Substitutions in a minibinder against a DUF2147 domain-containing protein from Legionellales

The binder covers a stretch of β-strands and adjoining loops on the target, a DUF2147 domain-containing protein from Legionellales. This surface combines aliphatic and aromatic side chains with several arginines and lysines. All structures and binding effects described here come from computation, not measurement, and may be mistaken.

Target sequence: MSQIIKLCWGVTIWCLAIGFASAASPLGNWTTIDDVTGKKRAVVRISQARDNTLNATIVRVYAQPGDINKCHKCSGRFKNKPIIGLPFGWGFKQTAANKWTGGRILDPKTGKIYHAQMTLKDNKLYVRGYIGISLIGRTQTWVR

Starting sequence of the 70-residue binder: QQDEDYFLFFSLDGEEEILAMYKKLKRYLEKGNLKKARKEFRYMYERYKDYNDEIQEMFIELIEELKAAQ

Folding the sequences together gives this model.
């Protein structure tokens, strides 16, 4: 009886110890890096909505002369909203351990809304905005 | 060196022009008009061949589509 119990427990422990890797979380604050100049531009907070999609909100801006402070060219719920606090990204659904797709990103300078996706790798968040097909677009790296 | 920074996110103005050309090419392929599809490809390629790595990948895929449609 004791040898059978030890064997069952040993097998169970061994199977449970084999390996649970968890992916790093994208939640929290990220510093955006301009993909043309390499300069810091904003701090963005990523949070999870009730439907388990990710949202992105601007929490800080590294302001430059001529930068806007309100979404003047935006439409609907974004019209004339302050840039700080703007919920400019939404609808990112997790489609792999490190990938979120089907999202939207608002460009507050132009008021245009793009398709977007995020990939988390090496503690960096690669945020791609695109139109039509995913190859027609640009990627920024967000860092923490 | 205070170049005009892109404020927060993507300005996709160049990508909008590329998308318009891409759609026009795809419409010619759908209609079976290979002559016009190749002409549109050449025009887009000459303008945007060095745009970025993803656009170069798009051109590779379009080349394979044009070859398959011969």
């Amino acid at each position: 009886m004791s040898q059978i119990i030890k064997l069952c427990w040993g097998v169970t422990i061994w199977c449970l110890a084999i390996g649970f890797a968890s992916a790093a979380s994208p939640l929290g604050n990220w510093t955006t890096i301009d993909d043309v100049t390499g300069k810091k531009r904003a701090v963005v907070r990523i949070s999870q909505a009730r439907d388990n999609t990710l949202n992105a909100t601007i929490v800080r801006v590294y302001a430059q002369p001529g930068d806007i402070n309100k979404c003047h060219k935006c439409s609907g719920r974004f019209k004339n909203k302050p840039i700080i606090g703007l919920p400019f990204g939404w609808g990112f659904k997790q489609t792999a351990a490190n990938k979120w797709t089907g999202g939207r990103i608002l460009d507050p300078k132009t008021g245009k809304i793009y398709h977007a996706q995020m990939t988390l790798k090496d503690n960096k968040l690669y945020v791609r905005g695109y139109i039509g097909i995913s190859l027609i677009g640009r990627t920024q790296t967000w860092v923490r | 060196q205070q170049d005009e920074d892109y404020f927060l996110f993507f300005s996709l103005d160049g990508e909008e022009e590329i998308l318009a050309m891409y759609k026009k090419l795809k419409r010619y392929l759908e209609k079976g008009n290979l002559k016009k599809a190749r002409k549109e490809f050449r025009y887009m390629y000459e303008r945007y061949k060095d745009y970025n790595d993803e656009i170069q990948e798009m051109f590779i895929e379009l080349i394979e589509e044009l070859k398959a449609a011969q």

In the starting model, the binder's N-terminal loop lies along the target's strands, with binder Phe10 against target Ile105 and Val127, and binder Leu12 against target Tyr114 and Tyr130. Binder helices 1 and 3 meet a hydrophobic target loop running from Ile131 to Ile136. Each mutant is compared with its parent, the best design up to that point. Substituted residues always belong to the binder.

Asp5 to Arg leaves predicted affinity essentially unchanged. Asp5, in the N-terminal loop, only grazes target Thr37, Lys39, Arg41 and Gln64, and the arginine is just as loosely placed near target Asp34. Reversing the charge probably matters little because neither side chain is firmly engaged. The starting design remains the parent.

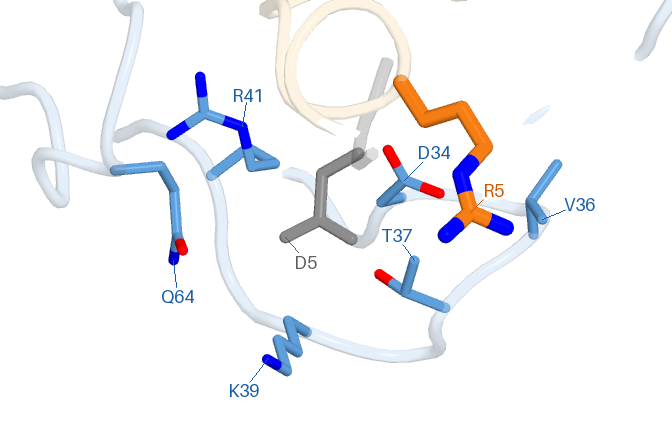
Asp5 to Arg near target Asp34, Lys39 and Arg41, with the old side chain in gray, the new one in orange and target residues in blue. Here and below, any dashes link polar atoms that lie close in one sampled model; some don't hold up in repeat predictions, and the text doesn't count them.

With Glu54 to Ser, predicted binding is stronger. The glutamate, in helix 3, forms a salt bridge with target Arg128 and rests against target Leu135. Serine keeps the Leu135 contact and hydrogen-bonds to both Arg128 and the backbone of Leu135. A short hydroxyl side chain seems to suit this spot better than a long, flexible acid, even at the cost of an ion pair. This mutant becomes the parent.

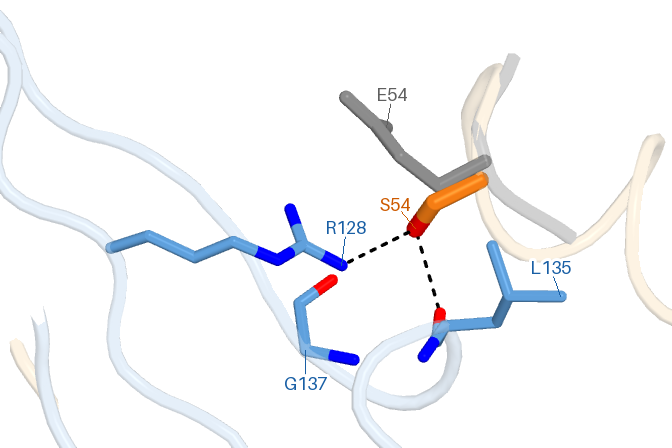
Glu54 to Ser with target Arg128, Leu135 and Gly137.

Glu61 to Ile together with Ile63 to Lys is predicted to be tolerated, without a gain. Both sites lie farther along helix 3. Residue 61 merely brushes target Leu135 whether acidic or hydrophobic, and residue 63 has no lasting target contact in either form, which likely explains the indifference. Neither substitution is kept.

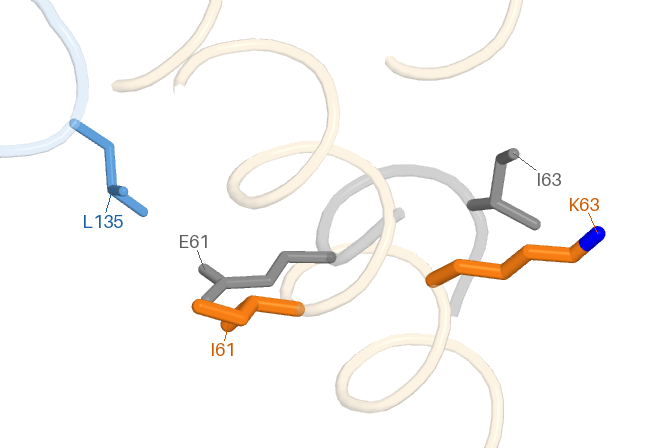
Glu61 to Ile and Ile63 to Lys, shown with target Leu135.

The modelled interface improves with Asp5 to Ala, Phe7 to Ser and Leu19 to Tyr. In the parent, Asp5 pairs with target Arg41 but also sits close to the like charge of target Asp34; alanine does neither. Phe7 lies against target Arg41, Val61, Ile83 and Pro108, among others, whereas serine only skims target Lys109. In helix 1, Tyr19 covers the same target residues as leucine: Ile131, Gly132 and Ile136. Relief of charge repulsion may contribute, but the contacts do not explain why losing Phe7 is affordable. All three substitutions pass into the new parent.

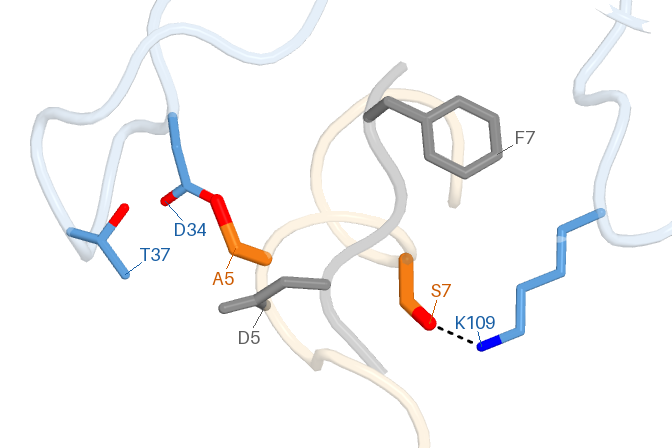
Phe7 to Ser and Asp5 to Ala near target Asp34, Thr37 and Lys109, with the old binder laid onto the new pose.

The reversion Tyr19 to Leu ranks level with the parent. Leucine again meets target Ile131, Gly132 and Ile136, so either side chain appears able to cover this nonpolar patch. The preceding gain therefore probably owes more to the substitutions at positions 5 and 7 than to the tyrosine. The parent keeps Tyr19.

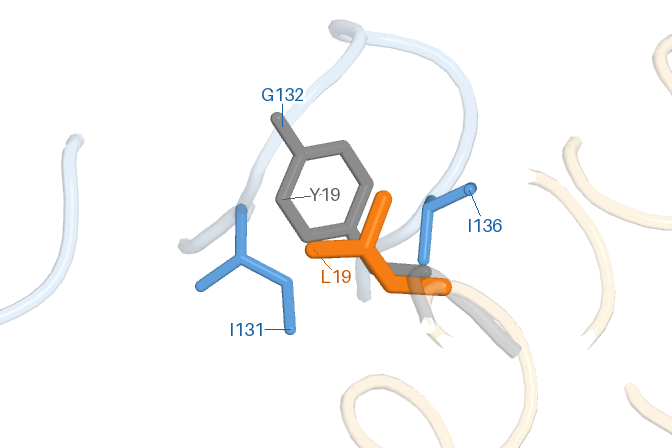
Tyr19 to Leu with target Ile131, Gly132 and Ile136.

Ala5 to Thr with Glu16 to Val makes no appreciable difference to predicted binding. Thr5 gains only glancing contact with target Asp67 and Lys109. Glu16, in helix 1, has a salt bridge to target Lys112 and a hydrogen bond to target Tyr114, and valine gives up both while staying against target Ile131. These polar bonds may be worth little on balance, since water competes for such partners. The parent is unchanged.

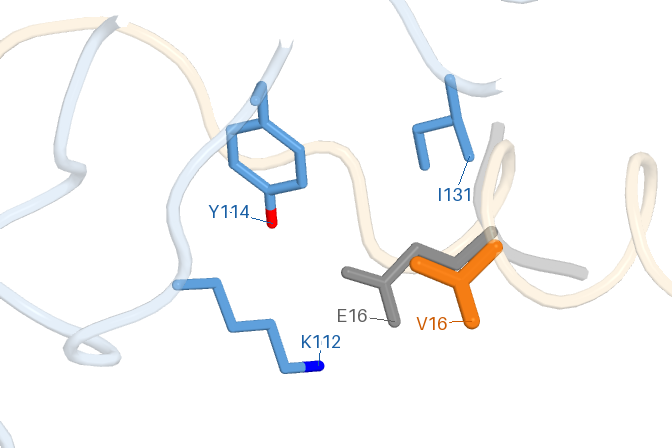
Glu16 to Val with target Lys112, Tyr114 and Ile131.

Predicted affinity increases with Tyr6 to Gly and Phe9 to Leu, both in the N-terminal loop. Residue 6 makes only light contact with the target before and after. In the parent, Phe9 lies against target Thr32 and Ala42 and has a backbone hydrogen bond to target Gln140; Leu9 instead settles against target Phe88. Glycine's flexibility and the smaller leucine may let the loop seat more comfortably, although their contributions cannot be separated. This mutant is the new parent.

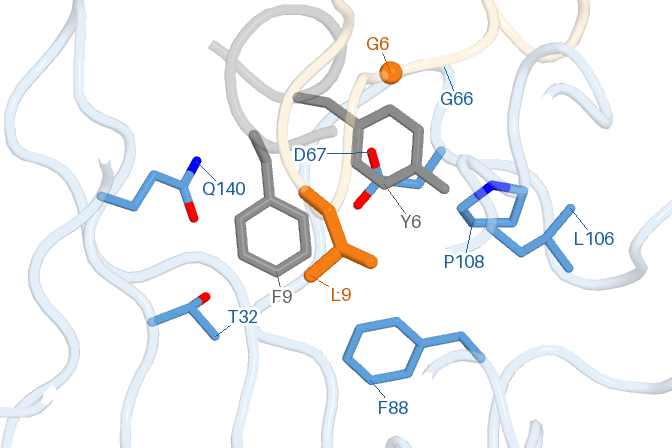
Phe9 to Leu and Tyr6 to Gly with target residues including Thr32, Asp67, Phe88 and Gln140.

The combination of Leu12 to Tyr, Tyr19 to Leu and Ser54 to Val is predicted to be severely damaging. The mutant cannot be placed reliably on the target, so its contacts are unknown. In the parent, Leu12 nestles among target Tyr114, Gly129, Tyr130, Ile131 and Arg138, where tyrosine may fit poorly. Valine also lacks the hydroxyl with which Ser54 bonds to the target. Since Leu19 was tolerated earlier, those two substitutions are the likelier causes. The parent stands.

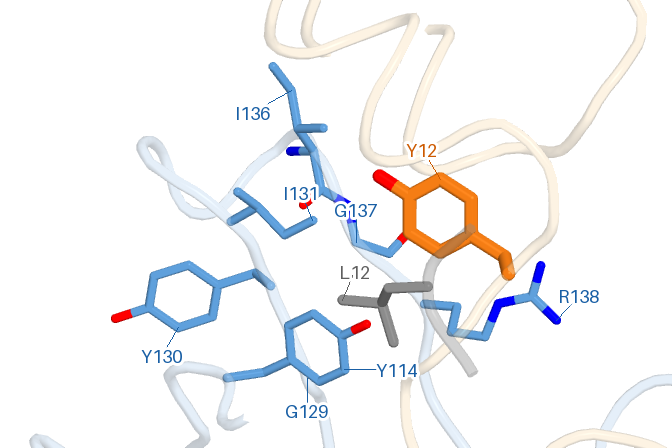
Leu12 to Tyr with target Tyr114, Gly129, Tyr130 and Arg138, with the mutant laid onto the earlier design's pose.

For Gln1 to Asn, the modelled interface is about as good as before. Neither amide makes persistent contact with the target from the binder's N-terminus. A backbone hydrogen bond appears between binder Gly6 and target Arg41 without evident benefit, and the substitution is not adopted.

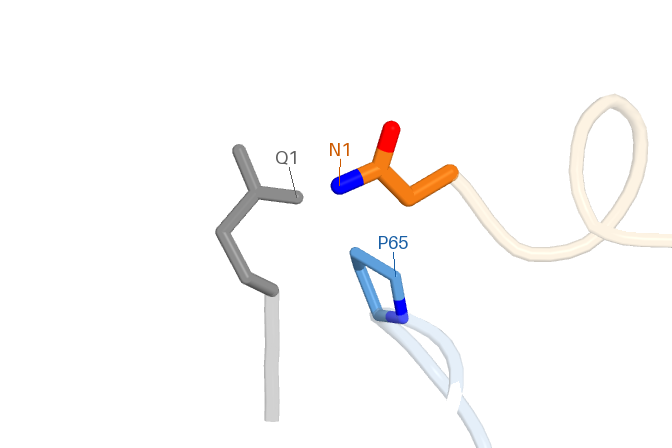
Gln1 to Asn near target Pro65, with the old binder laid onto the new pose.

Leu12 to Phe makes predicted binding much weaker. The ring leaves the leucine's site by target Tyr114, Gly129 and Tyr130 and lies against target Ile136 and Gly137. The binder shifts, and its Glu15 loses contact with those same two residues along with a salt bridge to target Arg138. New backbone hydrogen bonds to target Asp107 do not compensate. In this setting the larger, rigid side chain seems hard to accommodate, and the parent retains leucine.

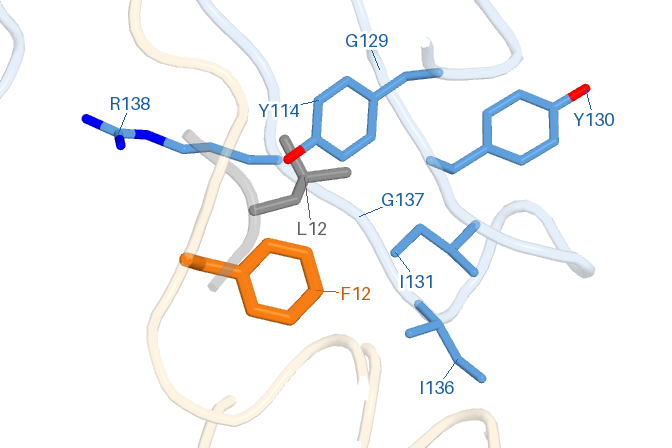
Leu12 to Phe with target Tyr114, Gly129, Tyr130, Ile136 and Gly137.

Leu12 to Phe paired with Arg38 to Lys ranks far lower than the parent. Residue 38, in helix 2, stays clear of the target as either base. Phe12 again moves toward target Ile136 and Gly137, the binder is displaced, and the salt bridge from binder Glu15 to target Arg138 breaks. The resemblance to the single mutant points to Phe12 as the cause. Both substitutions are discarded.

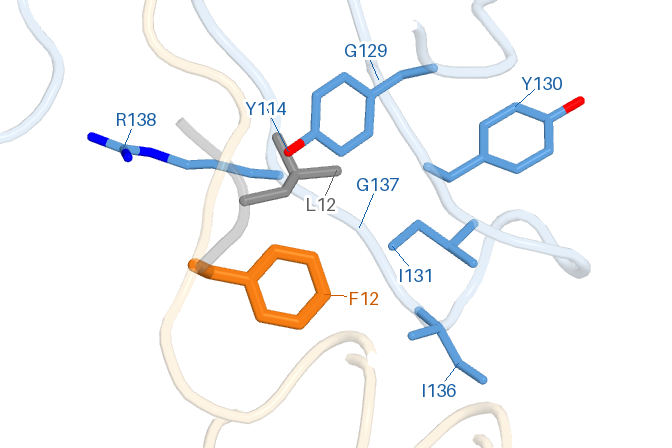
Leu12 to Phe with target Tyr114, Ile136, Gly137 and Arg138.

Predicted affinity decreases sharply with Leu8 to Glu and Tyr51 to Lys. Leu8 occupies a hydrophobic patch formed by target Val61 and Ile83, which the charged glutamate abandons for slight contact with target Arg41. Tyr51, in the loop before helix 3, hydrogen-bonds to target Arg138, whereas lysine finds no stable partner and may be repelled by the arginine. The binder shifts, and Glu15 loses its salt bridge. Either substitution could be responsible, and neither is retained.

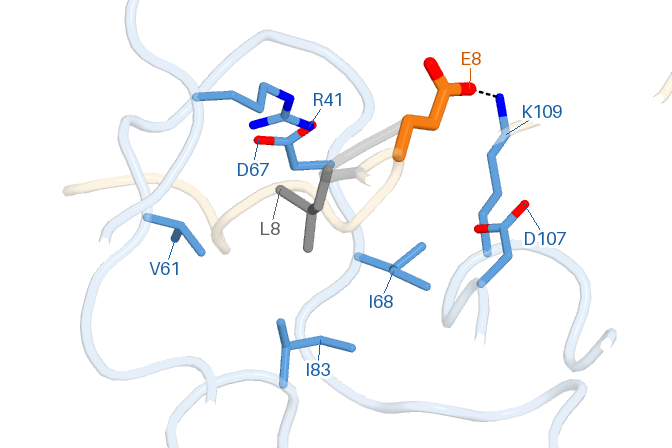
Leu8 to Glu with target Arg41, Val61 and Ile83.

The modelled interface deteriorates with Leu12 to Phe and Glu15 to Ala, though less drastically than with Phe12 alone. Here the ring stays by target Tyr114 and Gly129 and reaches target Ile105. Ala15, in helix 1, cannot form the glutamate's salt bridge to target Arg138 and only grazes target Ile131 and Ile136. Trimming residue 15 may help the binder accommodate the ring while sacrificing useful contacts. The parent carries on.

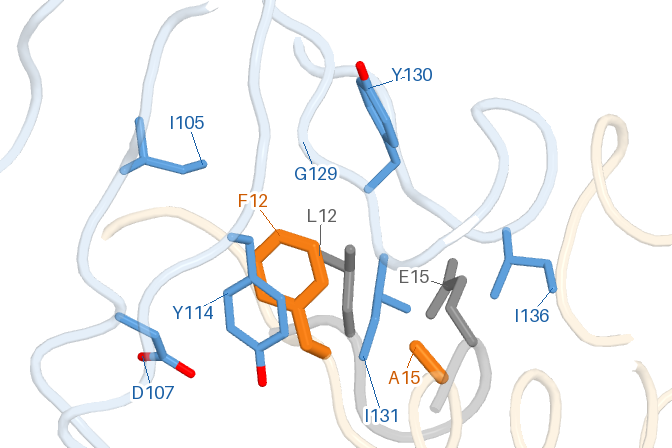
Leu12 to Phe and Glu15 to Ala with target Ile105, Tyr114, Gly129 and Ile136.

With Leu9 to His and Tyr22 to Met, predicted binding is far weaker. No dependable bound arrangement emerges. Histidine puts a polar ring where Leu9 meets target Phe88, and methionine removes the broad aromatic face that helix 1 presents to target Ile133 and Ile136. Both could erode hydrophobic contact, but this mutant cannot apportion the loss. It is set aside.

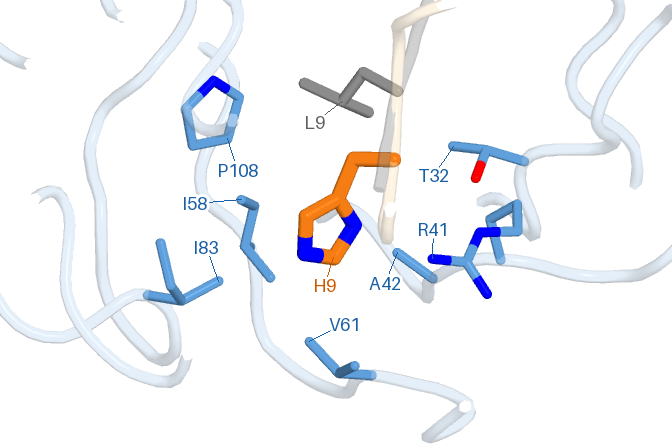
Leu9 to His with target residues including Ala42, Ile58, Val61 and Ile83.

Gln1 to Ser, Glu4 to Tyr and Leu12 to Ile together bring a large decrease in predicted affinity. Residue 1 remains away from the target, and Tyr4 adds only faint contacts with target Arg41, Gln64 and Lys109. Ile12 keeps target Tyr114 and Arg138 but loses Gly129, Tyr130 and Ile131. Isoleucine matches leucine in size but branches nearer the backbone, so shape at position 12 is the likeliest explanation. The parent is not replaced.

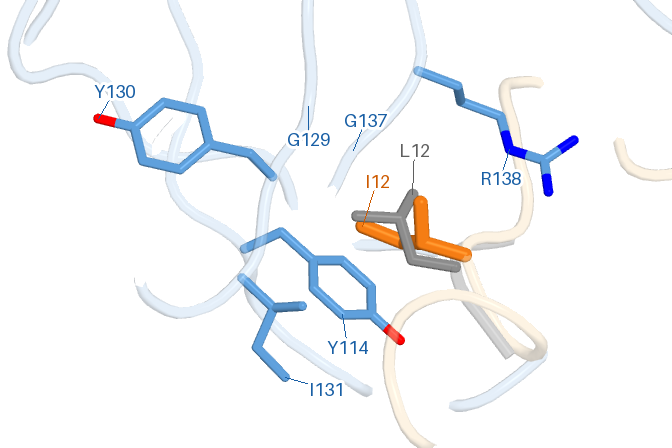
Leu12 to Ile with target Tyr114, Gly129, Tyr130, Ile131 and Arg138.

Leu12 to Phe combined with Met58 to Leu and Ile63 to Lys ranks about the same as the parent. Phe12 holds much of the leucine's site, contacting target Ile105, Tyr114, Gly129 and Arg138. In helix 3, Leu58 meets target Leu135 and Ile136 just as methionine does, and Lys63 remains outside the interface. The site can apparently admit phenylalanine in some backgrounds, although the contacts do not show how the helix 3 substitutions permit this. None of the three is kept.

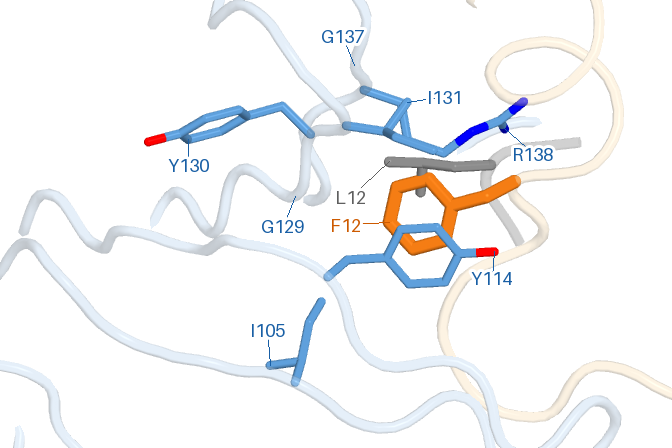
Leu12 to Phe with target Ile105, Tyr114, Gly129 and Arg138.

The best design overall is the parent established by Tyr6 to Gly and Phe9 to Leu, which also carries Asp5 to Ala, Phe7 to Ser, Leu19 to Tyr and Glu54 to Ser. It ranks far higher than the starting design, and its interface is modelled with confidence.

Final sequence: QQDEAGSLLFSLDGEEEIYAMYKKLKRYLEKGNLKKARKEFRYMYERYKDYNDSIQEMFIELIEELKAAQ

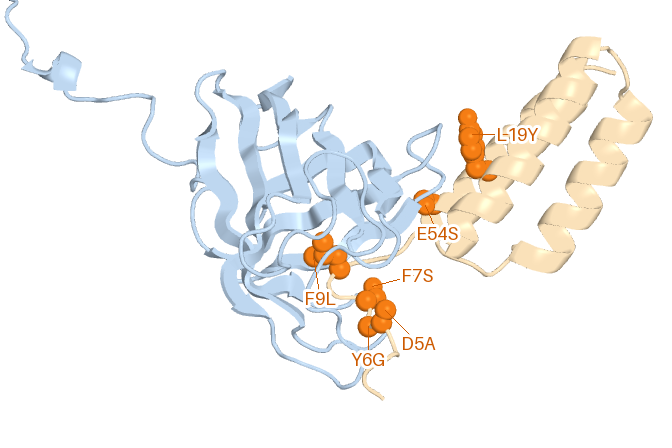
The final complex, with the target in pale blue, the binder in pale orange and side chains that differ from the start as orange spheres.

For this target, the predictions favor a binder loop with small residues at positions 5 to 7, followed by hydrophobic side chains: Leu8 against target Val61 and Ile83, Leu9 against target Phe88, and Phe10, which was never varied, against target Ile105 and Val127. Leucine is the most dependable residue at binder position 12, beside target Tyr114 and Gly129. The target's Ile131 to Ile136 loop is covered by nonpolar surface from binder Ile18, Tyr22 and Ile55, with tyrosine or leucine at position 19 and methionine or leucine at position 58. A small hydroxyl at binder position 54 is preferred for target Arg128 and the Leu135 backbone. Binder Glu15 and Tyr51, both partners of target Arg138, appear worth keeping, whereas the Glu16 salt bridge seems dispensable. The predictions argue against aromatic or β-branched residues at position 12 and, on the evidence of combined substitutions only, against charged or polar side chains at positions 8 and 9.